# Interface mutants of a nanobody against a DUF1064 domain-containing protein

The target is a DUF1064 domain-containing protein.

Target sequence: MNQTEARYAEHLAALERAGKIVGWDYEGLKLRLADKTFYTPDFLVIRASGVVELHEVKGHWEDDARVKIKVAAKQKPWFTFVAVKPGKRGEWEVERF

Starting nanobody, numbered sequentially rather than by an antibody scheme: QVQLVETGGGLVQPGGSLRLSCTASGFPFSKAVMRWVRQAPGKGLEWLSGISKKGNTTTYADSVKGRFTISRDNAKNTLYLQMNSLQPDDTAVYFCAALHILIKIGSGVIEFELYWGQGTQVTVSS

Computed backbone of the complex, before any changes:
Amino acid sequence: MNQTEARYAEHLAALERAGKIVGWDYEGLKLRLADKTFYTPDFLVIRASGVVELHEVKGHWEDDARVKIKVAAKQKPWFTFVAVKPGKRGEWEVERF
Amino acid sequence: QVQLVETGGGLVQPGGSLRLSCTASGFPFSKAVMRWVRQAPGKGLEWLSGISKKGNTTTYADSVKGRFTISRDNAKNTLYLQMNSLQPDDTAVYFCAALHILIKIGSGVIEFELYWGQGTQVTVSS
């Protein structure tokens, strides 16, 4: 877990304490995209609505990571896939797929 | 027949230490994220700490950070809370909680279940 992911884990813990999410786990779900091709999003997040989100923390946005999240989002539409990065003022910027 | 059983509570003097254990049965412990929560007399529930399924990510409420350490032993189905530098306002019933995430292969359906222990009393008094 890198420093940016650790900061996001603290953010998720705060949301849980406030009752905004039911719970979360680090690398809680490994996805198979194709034969011998896997993707483990950084965080599994359960919203209060019951919707399951998979969050990718992008401190370093690489082409490979964007490809995997797009493929996963297309293949598994019952999950919500989200990329997050630190904003300029300490907020989290969110990109939904 | 799910059970979470907390042990290790008791009476301790200010500045003292206790180690709480939470032993799980009736579900796959290694597939649950775990939490410690407490309830002081006349107060609501206070979330204290959480740990990932693998034990490699931990989080703490500010009130206990630096004094409490959460850990787990998946081979023994046991969750721990090491509590140091205890003060009178740490007096509470301490509960462990499990969030068991169930993923049904093929359909992508996710279900989860939340389990609670019965609690163990911790009293910090001179």

Every structure and binding outcome described here is a computational prediction, not a measurement.

## 1. Phe112Tyr

The CDR3 edit Phe112Tyr ranks better than the starting design. Both rings lie against target strand residues Val22 and Ile46, while binder Ile101 loses its contact with target Leu44. The added hydroxyl has no evident partner, so the contacts do not explain the gain. This mutant becomes the parent, the best design so far and the basis for further edits.

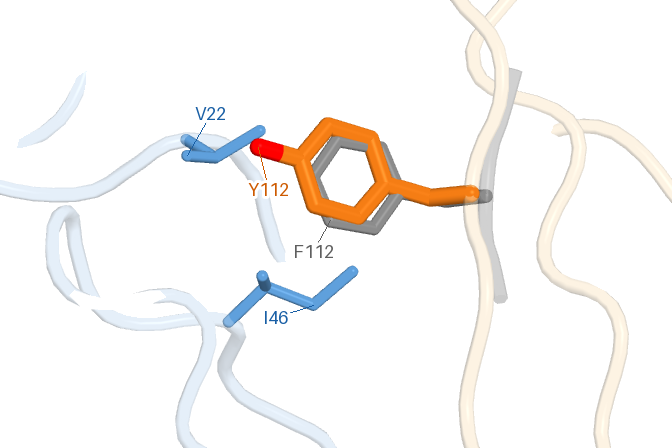
Phe112Tyr beside target Val22 and Ile46, with the old side chain in gray, the new one in orange and target residues in blue. Throughout, dashed lines are the polar contacts of just the one model drawn; the text goes by what most predictions agree on, which may be fewer bonds.

## 2. Gly108Glu

With Gly108Glu in CDR3, the mutant ranks far lower than the parent. The glycine only grazes target Trp78, and the glutamate version cannot be placed on the target with confidence. A long, charged side chain may be hard to accommodate here, but no reliable structure shows why.

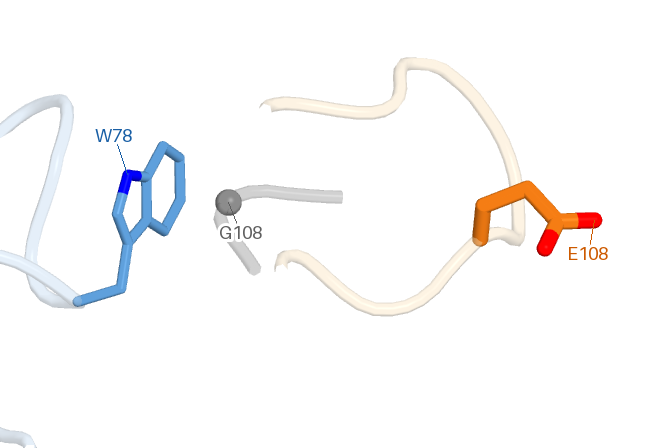
Gly108Glu near target Trp78, with the mutant superimposed on the parent's pose.

## 3. Ser52His

Ser52His, in CDR2, is far inferior by the score. The small serine sits at the fringe of target Asp25 and Tyr26, whereas histidine yields no dependable binding arrangement. There may be too little room for a ring at this position.

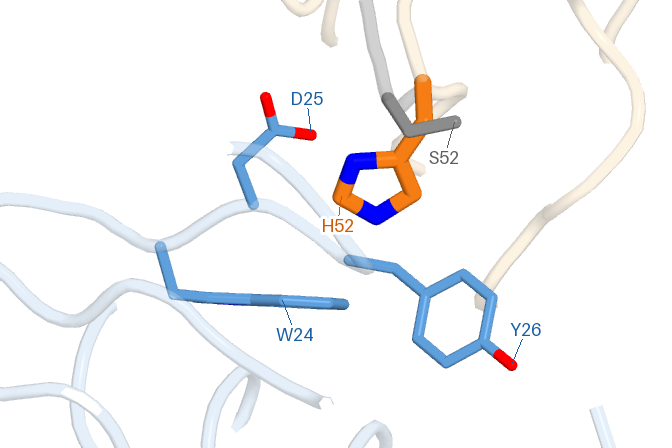
Ser52His with target Trp24, Asp25 and Tyr26.

## 4. Gly108Ala

The Gly108Ala mutant ranks worse. Its methyl group turns a marginal approach to target Trp78 into a definite contact, to no benefit. Since glutamate also ranks lower, CDR3 may depend on a backbone shape that glycine adopts most easily.

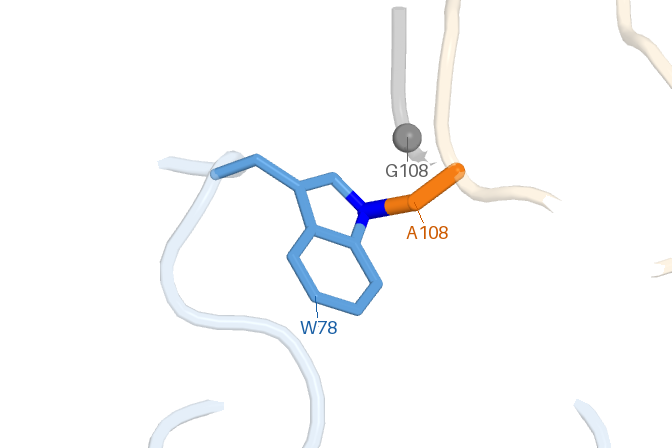
Gly108Ala next to target Trp78.

## 5. Lys53His

Introducing Lys53His into CDR2 gives a mutant that ranks far worse. The lysine rests against target Asp25, forms a salt bridge and a backbone hydrogen bond with it, and also hydrogen-bonds to the backbone of target Gly28. With histidine, no trustworthy complex emerges. Being shorter and mostly uncharged, histidine probably cannot replace lysine at this acidic site.

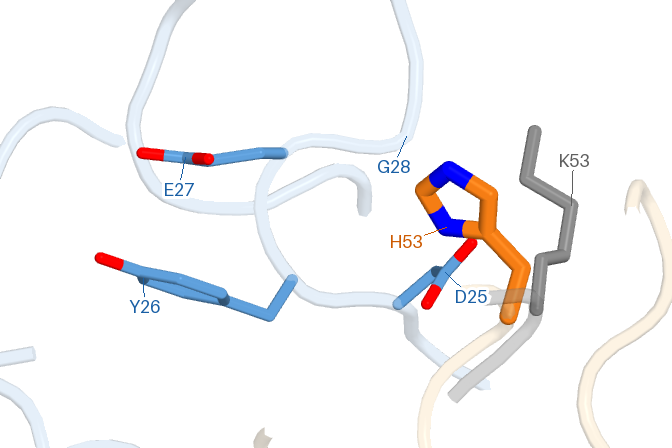
Lys53His alongside target Asp25, Tyr26, Glu27 and Gly28.

## 6. Thr57Leu

Thr57Leu, also in CDR2, ranks higher than the parent. Leucine keeps the threonine's contacts with target Met1, Trp24 and Tyr26 and extends to Ala9 on a target helix. Binder Asn56 now meets target Tyr26 as well. A larger aliphatic side chain plausibly fills this largely nonpolar patch better, and the edit is carried forward.

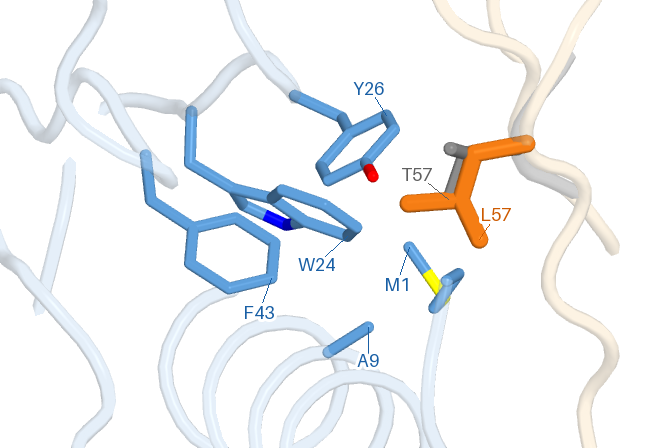
Thr57Leu among target Met1, Ala9, Trp24, Tyr26 and Phe43.

## 7. Ser107Leu

The CDR3 edit Ser107Leu leaves the ranking essentially unchanged. Serine skims target Trp78, and leucine finds no consistent partner on the target. Added hydrophobic surface presumably offers little unless it is buried, and the parent keeps Ser107.

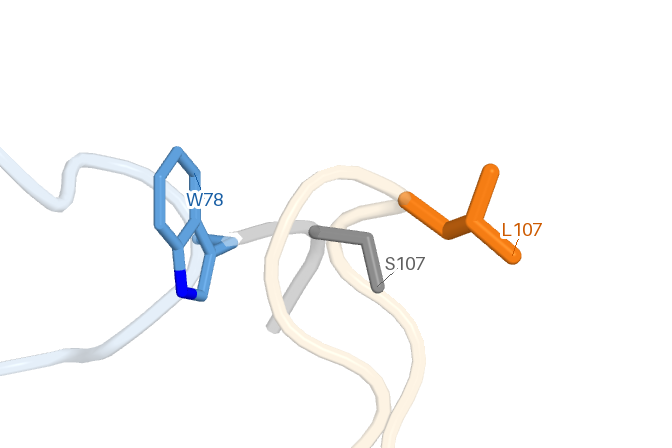
Ser107Leu and target Trp78.

## 8. Ser52Gln

By the score, Ser52Gln is inferior to the parent. Where serine lightly brushes target Asp25 and Tyr26, glutamine leans on target Trp24. However, binder Lys53 loses its backbone hydrogen bond to Asp25, and binder Asn56 parts from Tyr26. Together with the histidine result, this suggests that bulk here disturbs the seating of CDR2.

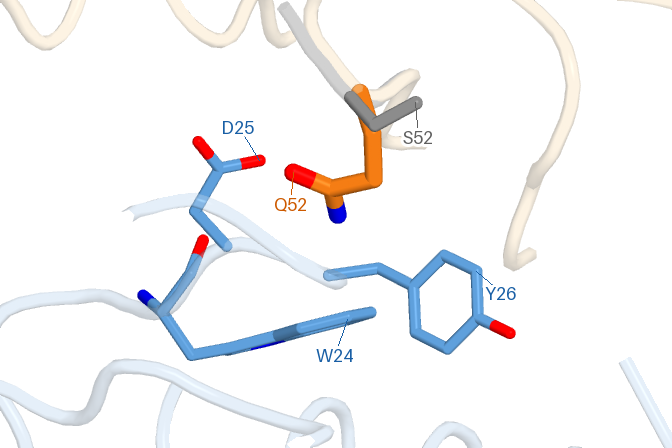
Ser52Gln beside target Trp24, Asp25 and Tyr26.

## 9. Gly106Trp

Gly106Trp in CDR3 ranks about level with the parent. Despite its size, tryptophan approaches target Trp78 only marginally, as glycine does. Neighbouring binder Ile105 gains contacts with target Leu29 and Lys76 and a backbone hydrogen bond to Trp78. Why these bring no advantage is unclear, and the edit is not retained.

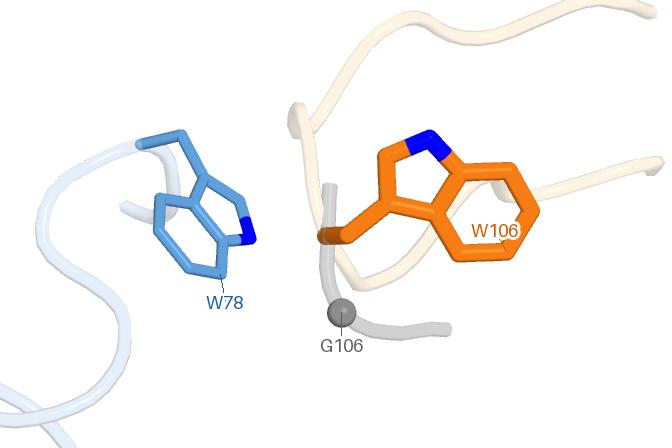
Gly106Trp shown with target Trp78.

## 10. Gly106Ser

At the same position, Gly106Ser is superior by the score and joins the parent. Serine itself scarcely reaches target Trp78, so the contact changes lie elsewhere. Binder Leu57 gains target Phe43, binder Ile103 gains target Val52 and binder Ile105 gains target Leu29, while binder Leu99 leaves target Gly23. The benefit is probably indirect, arising from a loop conformation that serine supports better than glycine or tryptophan.

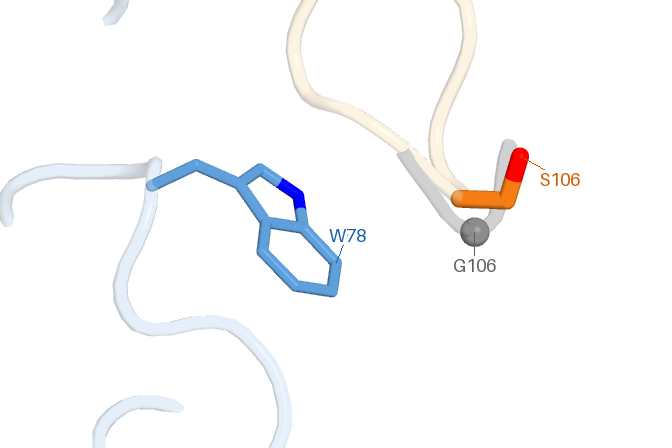
Gly106Ser near target Trp78.

## 11. Ile110Thr and Tyr112Trp

A mutant combining Ile110Thr and Tyr112Trp in CDR3 ranks higher. Threonine, branched like isoleucine, preserves the contacts with target Ile46 and Val52. Tyr112 touches only target Val22 in the current parent, whereas tryptophan spans target Val22, Ile46 and Gly50. Binder Ile103 also gains target Leu29. The broader ring may cover this nonpolar strand surface more fully, but neither edit is tested alone, so the credit cannot be divided. Both pass into the parent.

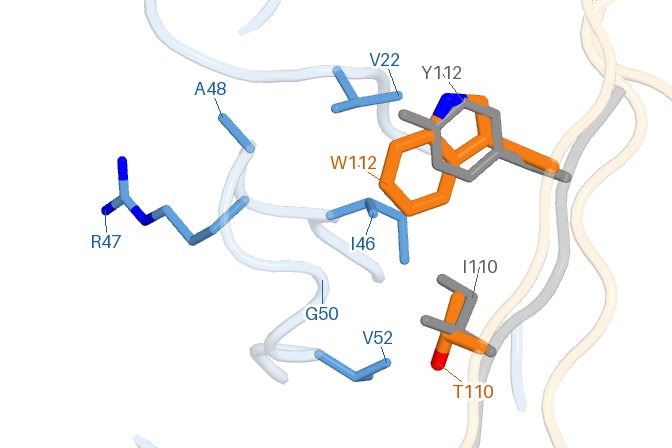
Ile110Thr and Tyr112Trp with target residues including Val22, Ile46, Gly50 and Val52.

## 12. Ile103Gln

The CDR3 mutant Ile103Gln ranks far lower. Isoleucine nestles among target Leu29, Leu44, Val52 and Phe79, while glutamine retains only a faint touch on Leu29. Binder Leu57, Thr59 and Ile101 also lose target Phe43, Ala9 and Ile46, respectively, although binder Leu99 regains target Gly23. A polar amide appears ill suited to this hydrophobic cluster, and its effect seems to spread across the interface.

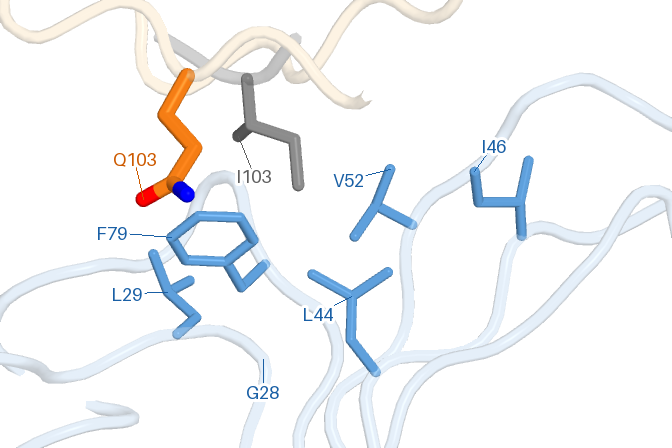
Ile103Gln amid target Gly28, Leu29, Leu44, Ile46, Val52 and Phe79.

## 13. Asn56Ser and Leu57Phe

Together, the CDR2 edits Asn56Ser and Leu57Phe rank far worse than the parent. Serine gives up most of the asparagine's contact with target Tyr26. Phenylalanine keeps target Met1, Ala9, Trp24 and Tyr26 but exchanges Phe43 for Ala6, and binder Arg35 gains a hydrogen bond to the Trp24 backbone. The cost could come from the shorter residue at 56, a poorly fitting ring at 57, or both.

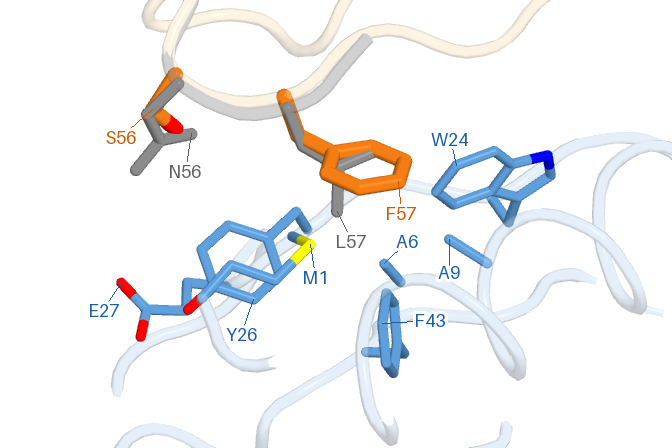
Asn56Ser and Leu57Phe with target residues including Met1, Ala6, Ala9, Trp24, Tyr26 and Phe43.

## 14. Gly108Glu

Repeated on the current parent, Gly108Glu ranks lower. Glycine lies at the edge of target Trp78 and Phe79, and this time glutamate settles against Trp78. Binder Arg35 gains packing with target Glu16 and a hydrogen bond to the target Trp24 backbone, and binder Leu99 meets target Gly23. Meanwhile, binder Leu57, Thr59 and Ile103 lose target Phe43, Ala9 and Val52, respectively. A side chain here may reshape the loop at the expense of more useful packing, so Gly108 stays.

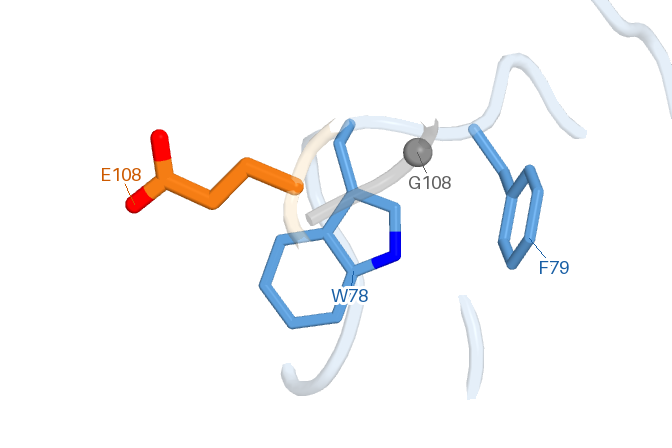
Gly108Glu beside target Trp78 and Phe79.

## 15. Asn56Ile

Asn56Ile in CDR2 proves inferior by the score. Both side chains lie against target Tyr26, and the contact that disappears is elsewhere, between binder Thr110 and target Ile46. The local contacts do not account for the decline, and asparagine is kept.

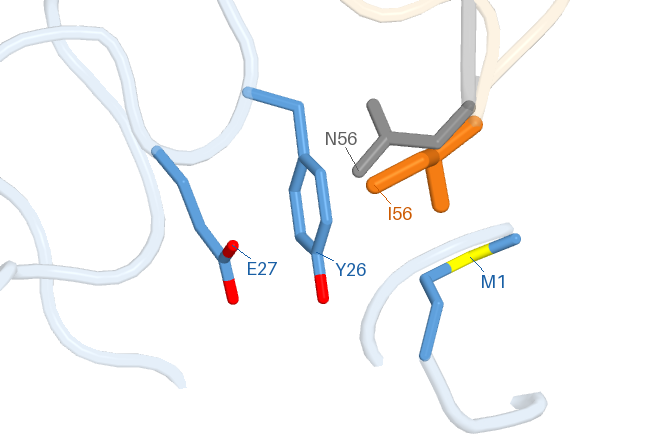
Asn56Ile with target Met1, Tyr26 and Glu27.

## 16. Ser106Gly

The reversion Ser106Gly in CDR3 ranks far lower. Neither residue does more than graze target Trp78, yet with glycine, binder Ile105 loses its contacts with target Leu31 and Lys76 and its backbone hydrogen bond to Trp78. Serine may steady a loop that glycine leaves too flexible. The Ile105 contacts are unlikely to be the whole explanation, since Gly106Trp gains similar ones in an earlier parent without ranking better. Ser106 is retained.

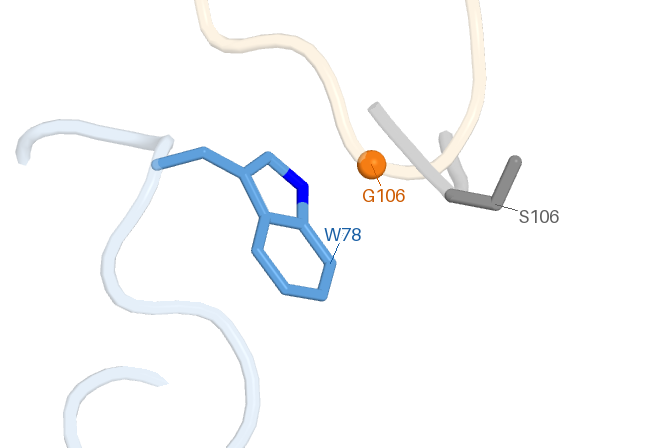
Ser106Gly next to target Trp78.

## The resulting design and the target's preferences

The best design overall is mutant 11, which ranks far higher than the start and has a confidently predicted interface. It differs from the start by Thr57Leu, Gly106Ser, Ile110Thr and Phe112Trp.

Final sequence: QVQLVETGGGLVQPGGSLRLSCTASGFPFSKAVMRWVRQAPGKGLEWLSGISKKGNLTTYADSVKGRFTISRDNAKNTLYLQMNSLQPDDTAVYFCAALHILIKISSGVTEWELYWGQGTQVTVSS

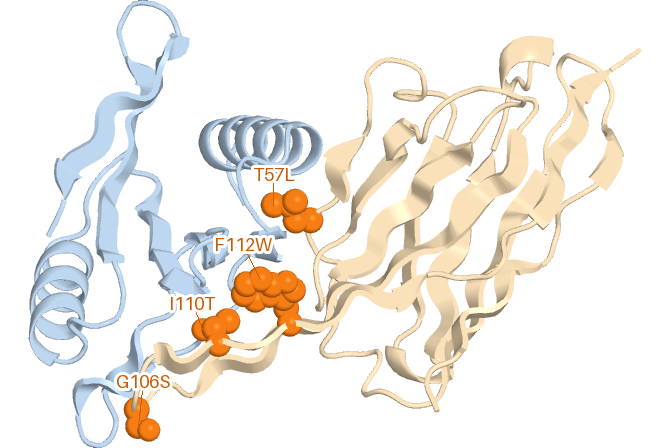
The final complex, with the target in pale blue, the binder in pale orange and side chains that differ from the start as orange spheres.

The predictions favor a binder that covers two largely nonpolar regions of the target. In the first, binder Leu57 lies among target Met1, Ala9, Trp24, Tyr26 and Phe43, flanked by binder Asn56 and Thr59. In the second, binder Ile103 supplies an aliphatic side chain to target Leu29, Leu44, Val52 and Phe79, with binder Ile101 and Ile105 extending the coverage. An aromatic residue at binder position 112 covers target Val22 and Ile46, and the best combination tried is tryptophan with Thr110.

Charged partners complete the modelled interface. Binder Lys53 pairs with target Asp25 and is strongly preferred to histidine. Binder Arg35 and Lys65 pair with target Glu16 and Glu10, respectively, although no edit tests their importance.

The predictions also favor small residues at several binder positions that hardly meet the target: serine at 52 and 106, and glycine at 108. They argue against bulk at 52, a polar amide at 103, glycine at 106, alanine or glutamate at 108, isoleucine at 56, and the pairing of Ser56 with Phe57. Large hydrophobic residues at 106 or 107 bring no predicted benefit.